The binder covers a mostly helical face of the DNA mimic protein DMP19 C-terminal domain-containing protein from Paenibacillus. Exposed methionine and aromatic side chains lie among acidic ones there, with a loop along one edge. Every structure and every effect on binding described here is a computational prediction, and none is measured.

Target sequence: MGVFKKIDNLISLVTIKNGSAEDIVGEVCTNLYKEEGSKVKEDFNSLPIWLQDIILLIEFDTELAMSGIVGFLENSTGLMLDETIDTLKRINAIDDYRVMNKIKEILKKNGIEIKVLRENINRRSEYEVLKSQEVHELNFEEIINEETNLYLYQDRNIFEYLFEYIDLNRTELLTYIRNL

Starting minibinder, 70 residues: MEEKERVLKLIEELAKEAVERGSKNVMREVFNKLKDEYGIDSKLIKTVFKENRGELYHQYFAQYKAVRES

Folding the sequences together gives this model.
Amino acid sequence: MGVFKKIDNLISLVTIKNGSAEDIVGEVCTNLYKEEGSKVKEDFNSLPIWLQDIILLIEFDTELAMSGIVGFLENSTGLMLDETIDTLKRINAIDDYRVMNKIKEILKKNGIEIKVLRENINRRSEYEVLKSQEVHELNFEEIINEETNLYLYQDRNIFEYLFEYIDLNRTELLTYIRNL
Amino acid sequence: MEEKERVLKLIEELAKEAVERGSKNVMREVFNKLKDEYGIDSKLIKTVFKENRGELYHQYFAQYKAVRES
């Protein structure tokens, strides 16, 4: 299946062309976790940057709401930490960009690599007894304290930044349509 | 599945109540209530939430837009 068909399963050309920022984000929310819409992730780096940003922010918000910062980092979303930080800067969510950079520096200070966090979780599901001690020895207290500075606990709405970003970049969305 | 439908209904009801109370973190409160007060498995809650992400975005989690457009 070509990448343009995978994108169409996530968000229609009509919505990209005529939809409000809210309509665009809502349609991606609707389809991202469905079988056909999720196939865009197979070719993530080939997606237009505006679409990568929408996907990354929806996943960031979803994982933070449900699992907190620790869940975001330990799940597949953590593999995209650098890209998520870049998205926050690009949409002008500067306070959240700064918080996530600080979390990244805390990980670096403690010698923690994201792929090792992911591997430890997978190893735990294989070796139930041994993995509990290895995972629990990671100190997340400093990172959890920084989580309170993210938009979810502050008077900021991350989707307002995303909507403004889409509106300011409408030309790039229309360029995508023209190159089909 | 009847269990997924029950969980979805609870998410919608609790989210509506949290929005009416003016909660700034609606889904975090709903998730905590389902886990802590209703004893529902967190994996099931996450599955139902993700499967219905678009509907929940439109109904309750877009409240940030409504509150901040003034």

The binder's third helix does most of the work, running from target M66 past T62, Y33 and C29 to F159 and F163. Mutations always refer to the binder, and each trial starts from the running best.

Trial 1 is Y57N+Y64N+R68E, all in helix 3. Binder Y57 lies across target E22, V25, G26, C29 and F159, while Y64 meets target N157 and R68 pairs with target D155. This binder is a weaker predicted hit than the start. N57 reaches only target C29, and the other two lose steady contact. Losing the broad aromatic footprint is a plausible cause, though it is not isolated.

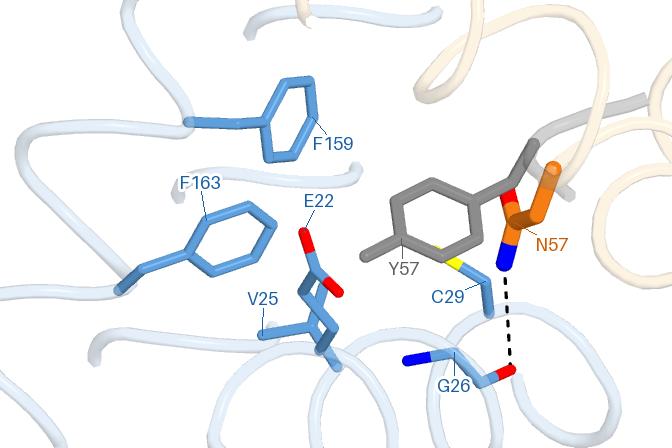
Y57N, with the old side chain gray, the new one orange, and target residues including E22, C29 and F159 blue. Dashes in these pictures mark polar contacts in a single prediction; the text counts only contacts that most of the models share.

Trial 2 makes K50E+A62L+K65R along the same helix. The lysines form salt bridges, K50 with target E63 and K65 with target E22, which binder A62 only grazes. The modelled association weakens. L62 finds target F159, but the binder shifts and both bridges go. Placing E50 near a target glutamate probably adds repulsion.

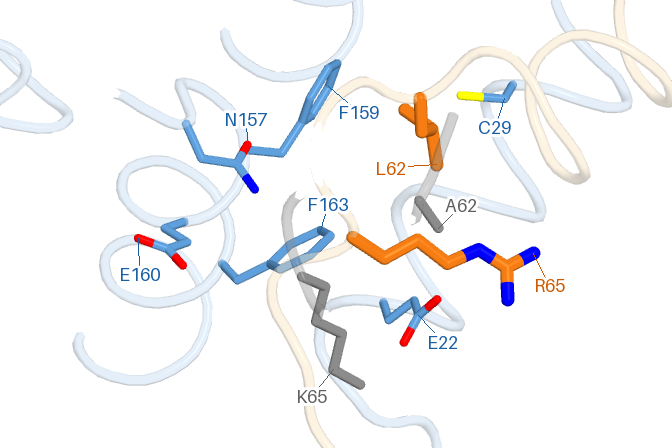
K65R and A62L near target E22, N157, F159 and F163.

Trial 3, G54S, replaces a helix 3 glycine that skims target C29 and T30. This binder should bind less avidly. The serine hydrogen-bonds to target T30, but binder Y57 loses target V25, G26 and its bond to the E22 backbone. The new bond apparently does not pay for disturbing the tyrosine.

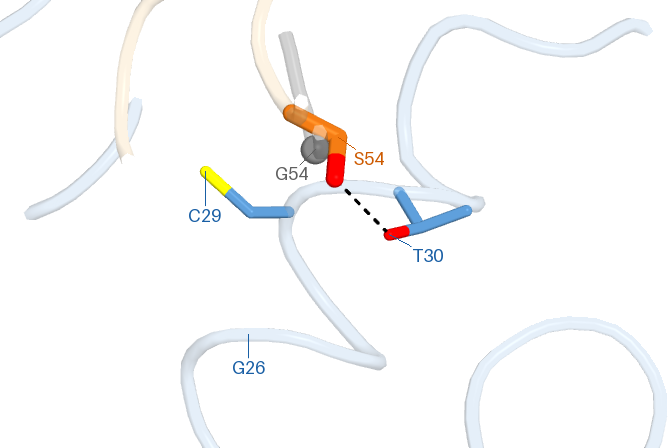
G54S opposite target G26, C29 and T30.

Trial 4 is N25V+F49E+R68Q. Binder N25, in a loop, rests on target L152, F49 covers target T62 and M66, and R68 pairs with target D155. Affinity is predicted to decrease. The variant cannot be placed reliably, so its contacts are unknown, but a carboxylate seems a poor partner for methionine.

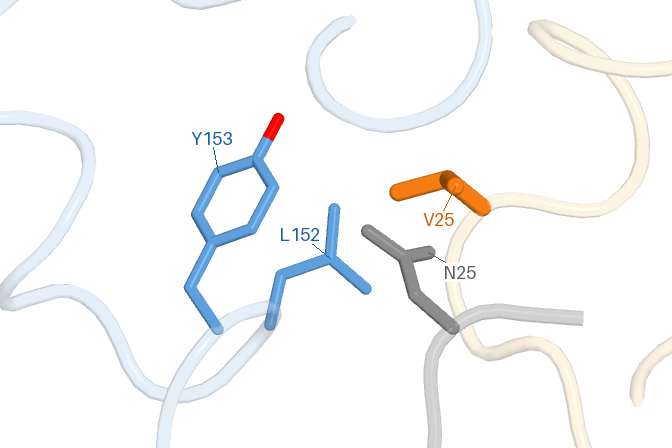
N25V beside target L152 and Y153.

Trial 5 brings K46F+R53K to helix 3. K46 touches target M66 and hydrogen-bonds to S67; R53 lies against target C29 and Y33, pairs with D61 and hydrogen-bonds to T62. Together the mutations severely impair predicted binding. No dependable pose emerges. Lysine may be unable to reproduce the arginine's network, although F46 could also be responsible.

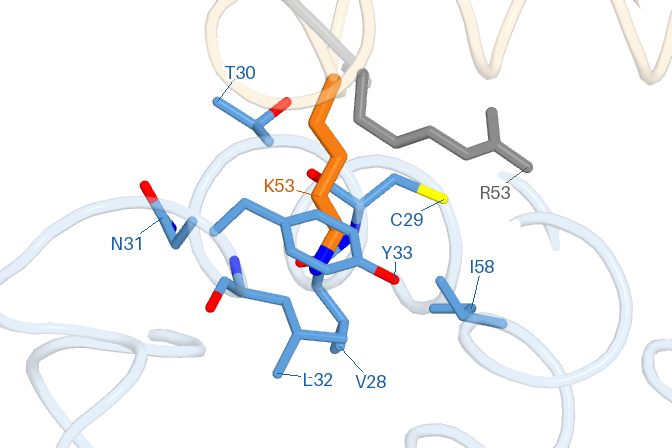
R53K laid onto the earlier design's pose, near target C29, Y33 and I58.

Trial 6 is M1S+F49M+Q63E. Of these, only F49 steadily touches the target, at T62 and M66; binder M1 is at the terminus and Q63 in helix 3. The model estimates that binding improves, and this becomes the running best. M49 keeps target M66 but gives up T62, and the other two remain out of contact. A flexible side chain may fit more comfortably, but the contacts do not establish why.

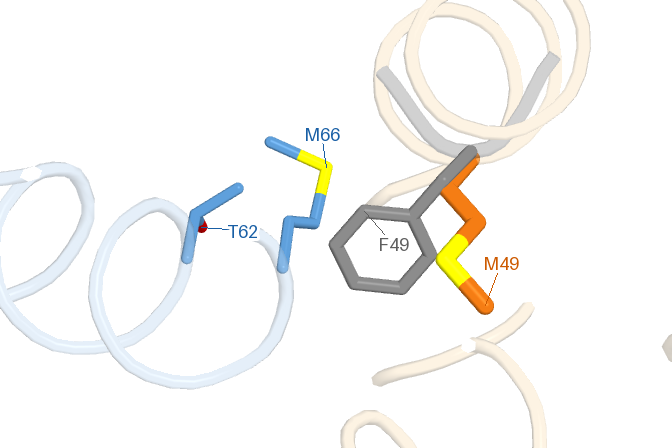
F49M against target T62 and M66.

Trial 7, E63Q, restores glutamine at binder position 63, where the glutamate has no steady partner. The result is a comparable predicted hit, and the running best keeps E63. Glutamine finds no partner either, which suggests that the previous gain comes from F49M, M1S or both.

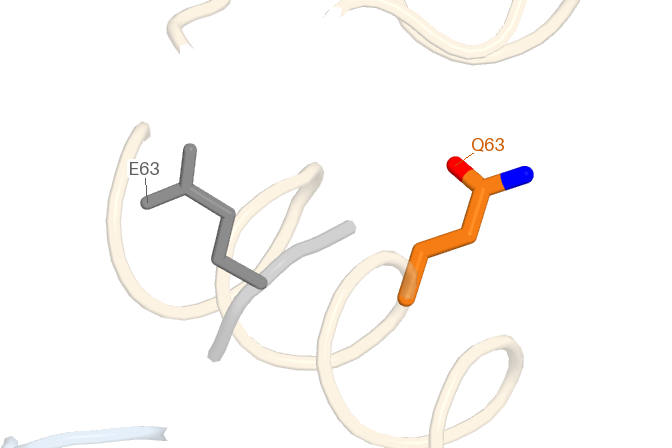
E63Q, with the old binder laid onto the new pose and no target residue close enough to draw.

Trial 8, R53M, changes only the arginine that packs against target C29 and Y33 and bonds to D61 and T62. The computed association weakens greatly. Methionine keeps target C29 and Y33 but loses D61 and T62, and binder Y57 loses packing with target E22 and F159. In this setting, the arginine seems to help seat its neighbours.

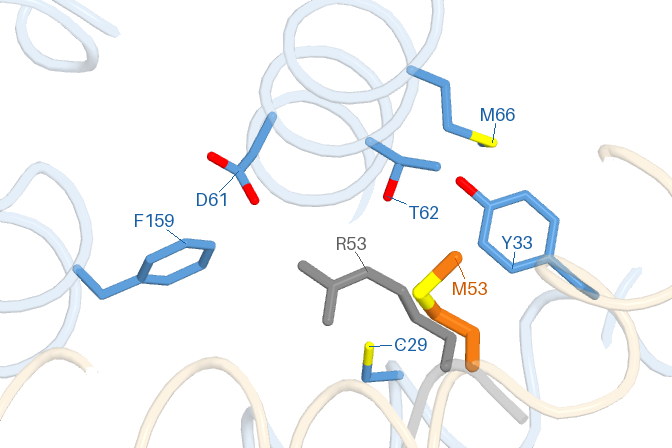
R53M among target C29, Y33, D61 and T62.

Trial 9 is K50L+Y64F. In the running best, K50 lies along target Y33, T62 and M66, while Y64 just brushes target N157. The variant is expected to bind less avidly. L50 loses target T62, F64 stays marginal, and binder Y57 loses packing with target E22 and F163. Greater hydrophobicity alone appears insufficient here.

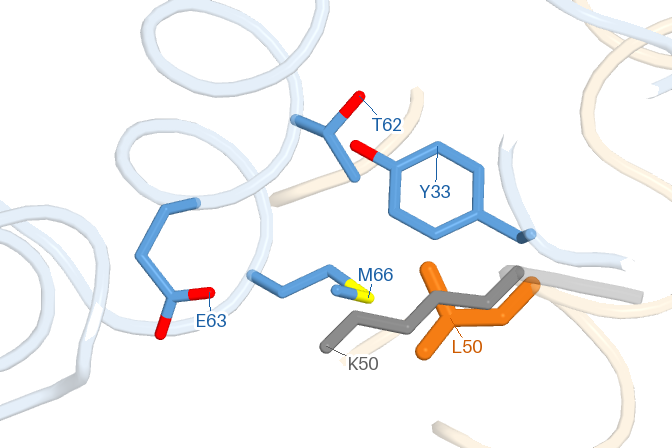
K50L beside target Y33, T62, E63 and M66.

Trial 10 combines R53K+K65R+R68W. R53 holds its network around target D61 and T62, K65 now hardly reaches target E22, and R68 has no steady partner. Predicted affinity falls sharply, with no trustworthy pose to inspect. R53K is shared with trial 5, which makes it a suspect, but neither trial tests it alone.

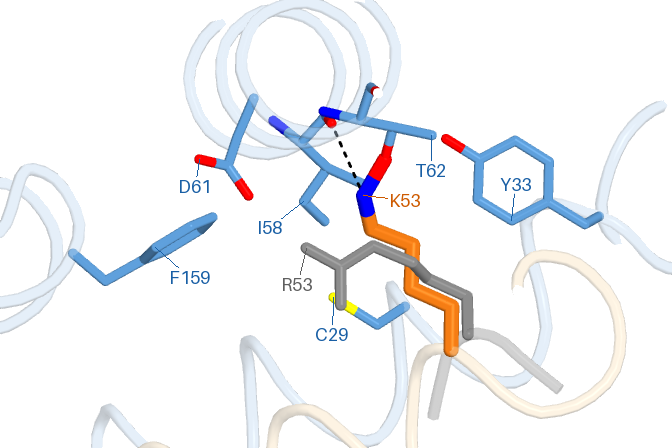
R53K with target C29, Y33, D61 and T62.

Trial 11, N25R+V67N, changes the loop residue on target L152 and a helix 3 valine with no steady contact. The pair badly impairs modelled binding. R25 adds target Y153, but binder K50 loses target T62 and Y57 loses packing with target E22 and F163. A longer side chain at the edge may unsettle the central helix.

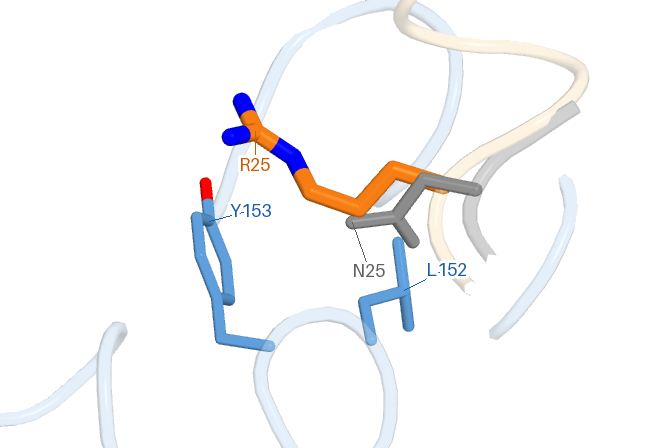
N25R next to target L152 and Y153.

Trial 12 is M49Y+Y57W. M49 touches target M66, and Y57 spans the target patch from E22 to F163, hydrogen-bonding to the E22 backbone. The model estimates much diminished binding. Y49 adds target T62 and W57 covers the same patch, but the backbone bond disappears and the pose moves. The extra bulk may be hard to accommodate.

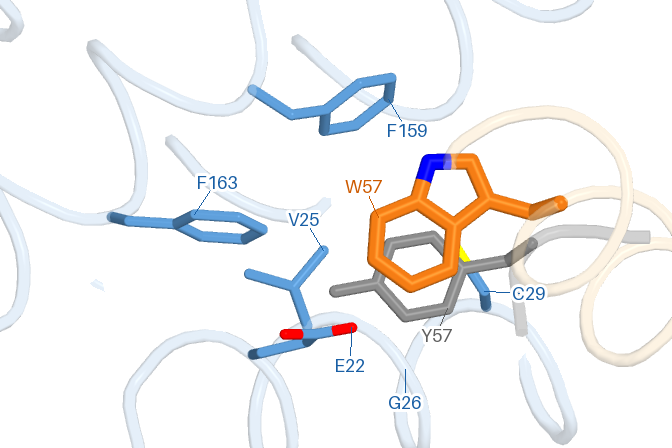
Y57W over target E22, V25, G26, C29, F159 and F163.

Trial 13 makes N25W+H58L, where N25 sits on target L152 and H58, in helix 3, grazes target G26. This is a far weaker predicted hit. Its placement is too uncertain to read contacts from, so crowding by the tryptophan is only a guess.

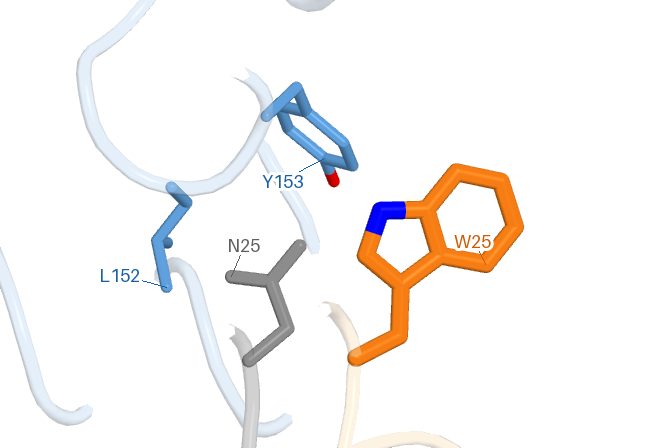
N25W near target L152 and Y153.

Trial 14 is K50Y+R53I. K50 lies along target Y33, T62 and M66, and R53 supplies the bonds to target D61 and T62. The predicted association strengthens greatly, giving a new running best. Y50 covers target T62 and M66 and hydrogen-bonds to target E63, while I53 packs against target Y33 and T62. The binder shifts: its K24 gains target R156 and N157, its N25 bonds to the target Y151 backbone, and its Y57 leaves target E22. Unlike M53 earlier, I53 retains target T62 and has a tyrosine beside it. The pair probably supports a new seating that can do without the salt bridge, and neither mutation can be credited alone.

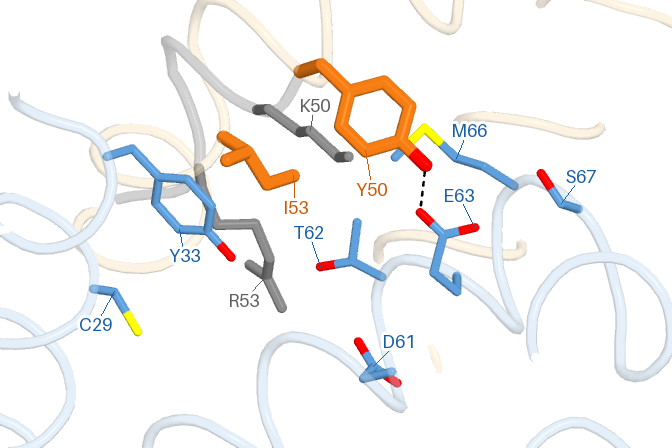
K50Y and R53I with target Y33, D61, T62, E63 and M66.

Trial 15 is I53S+F61Y. I53 sits on target Y33 and T62, and F61, further along helix 3, contacts target V25, C29, F159 and F163. This binder should bind far less avidly, and it yields no reliable pose. Serine offers little packing surface, and the tyrosine hydroxyl may be unwelcome in a nonpolar patch; either could matter.

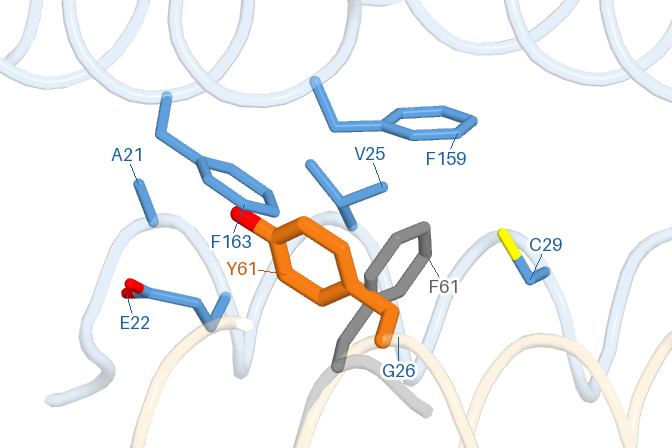
F61Y laid onto the earlier design's pose, near target V25, C29, F159 and F163.

Trial 16, E63L, returns to the binder glutamate with no steady target contact. Predicted affinity increases, and the mutation is carried forward. Leucine has no steady partner either, but binder H58 gains a bond to the target G26 backbone and Y64 gains target E22, while F61 loses target C29. The effect looks indirect, perhaps through helix stability, and the contacts do not settle it.

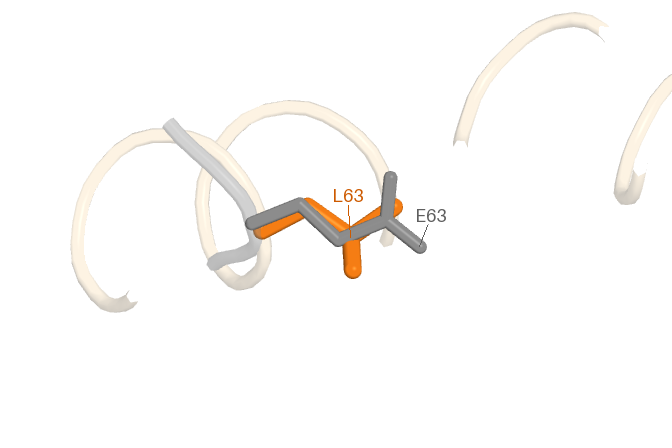
E63L, with no target residue close enough to draw.

Trial 17 is I40V+I53Q+Y64M. I40 is a loop residue without steady contact, I53 meets target Y33 and T62, and Y64 lies on target E22, E160 and F163, hydrogen-bonding to E160. Modelled binding is essentially unaltered, so the running best stands. V40 stays out of contact, Q53 packs against and hydrogen-bonds to both of isoleucine's partners, and M64 keeps only target F163. Gains, including a salt bridge from binder K24 to target E160, may offset the losses.

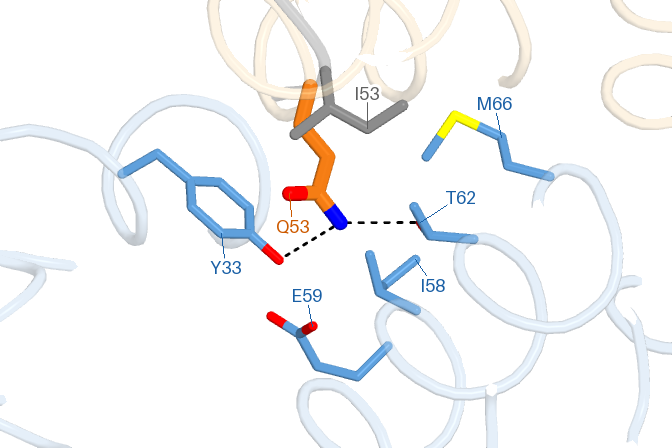
I53Q among target Y33, I58, T62 and M66.

The overall best is the design from trial 16, carrying M1S+F49M+K50Y+R53I+Q63L relative to the start. It is predicted to bind far better than the start, with a confidently modelled interface.

Final sequence: SEEKERVLKLIEELAKEAVERGSKNVMREVFNKLKDEYGIDSKLIKTVMYENIGELYHQYFALYKAVRES

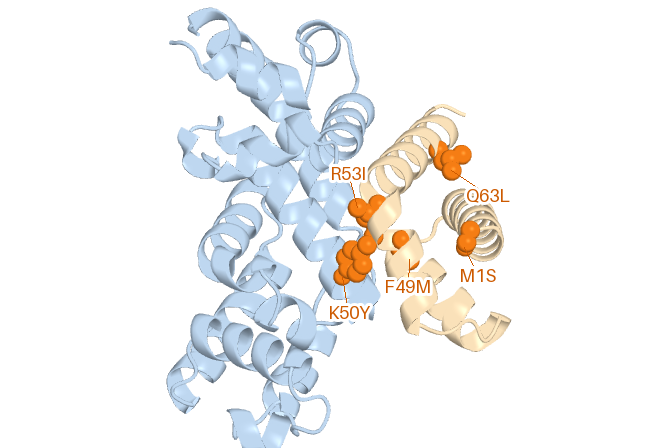
The final complex, with the target pale blue, the binder pale orange and side chains that differ from the start as orange spheres.

The predictions favor a helix that covers the target's nonpolar patches and hydrogen-bonds around their margins. Binder M49 and Y50, supported by F31 and K46, cover target M66. Position 53 does best with a side chain reaching both target Y33 and T62: isoleucine alongside Y50, or possibly glutamine. Further along, binder Y57, Y60, F61 and Y64 form an aromatic surface around target F159 and F163, with Y57 now bonding to target D61 and T62. At the edges, binder K65 and R68 pair with target D23 and E22, while binder K24, N25 and R28 hold the target stretch from Y151 to N157. Leucine is favored at binder position 63, outside the interface.

The predictions disfavor serine in place of G54 and, while K50 remains, methionine in place of R53. With less certainty, because the mutations come in groups, they also argue against acids at binder positions 49, 50 and 68, replacing N25 with larger or hydrophobic side chains, serine or lysine at 53, a hydroxyl on F61, and either shrinking or enlarging Y57.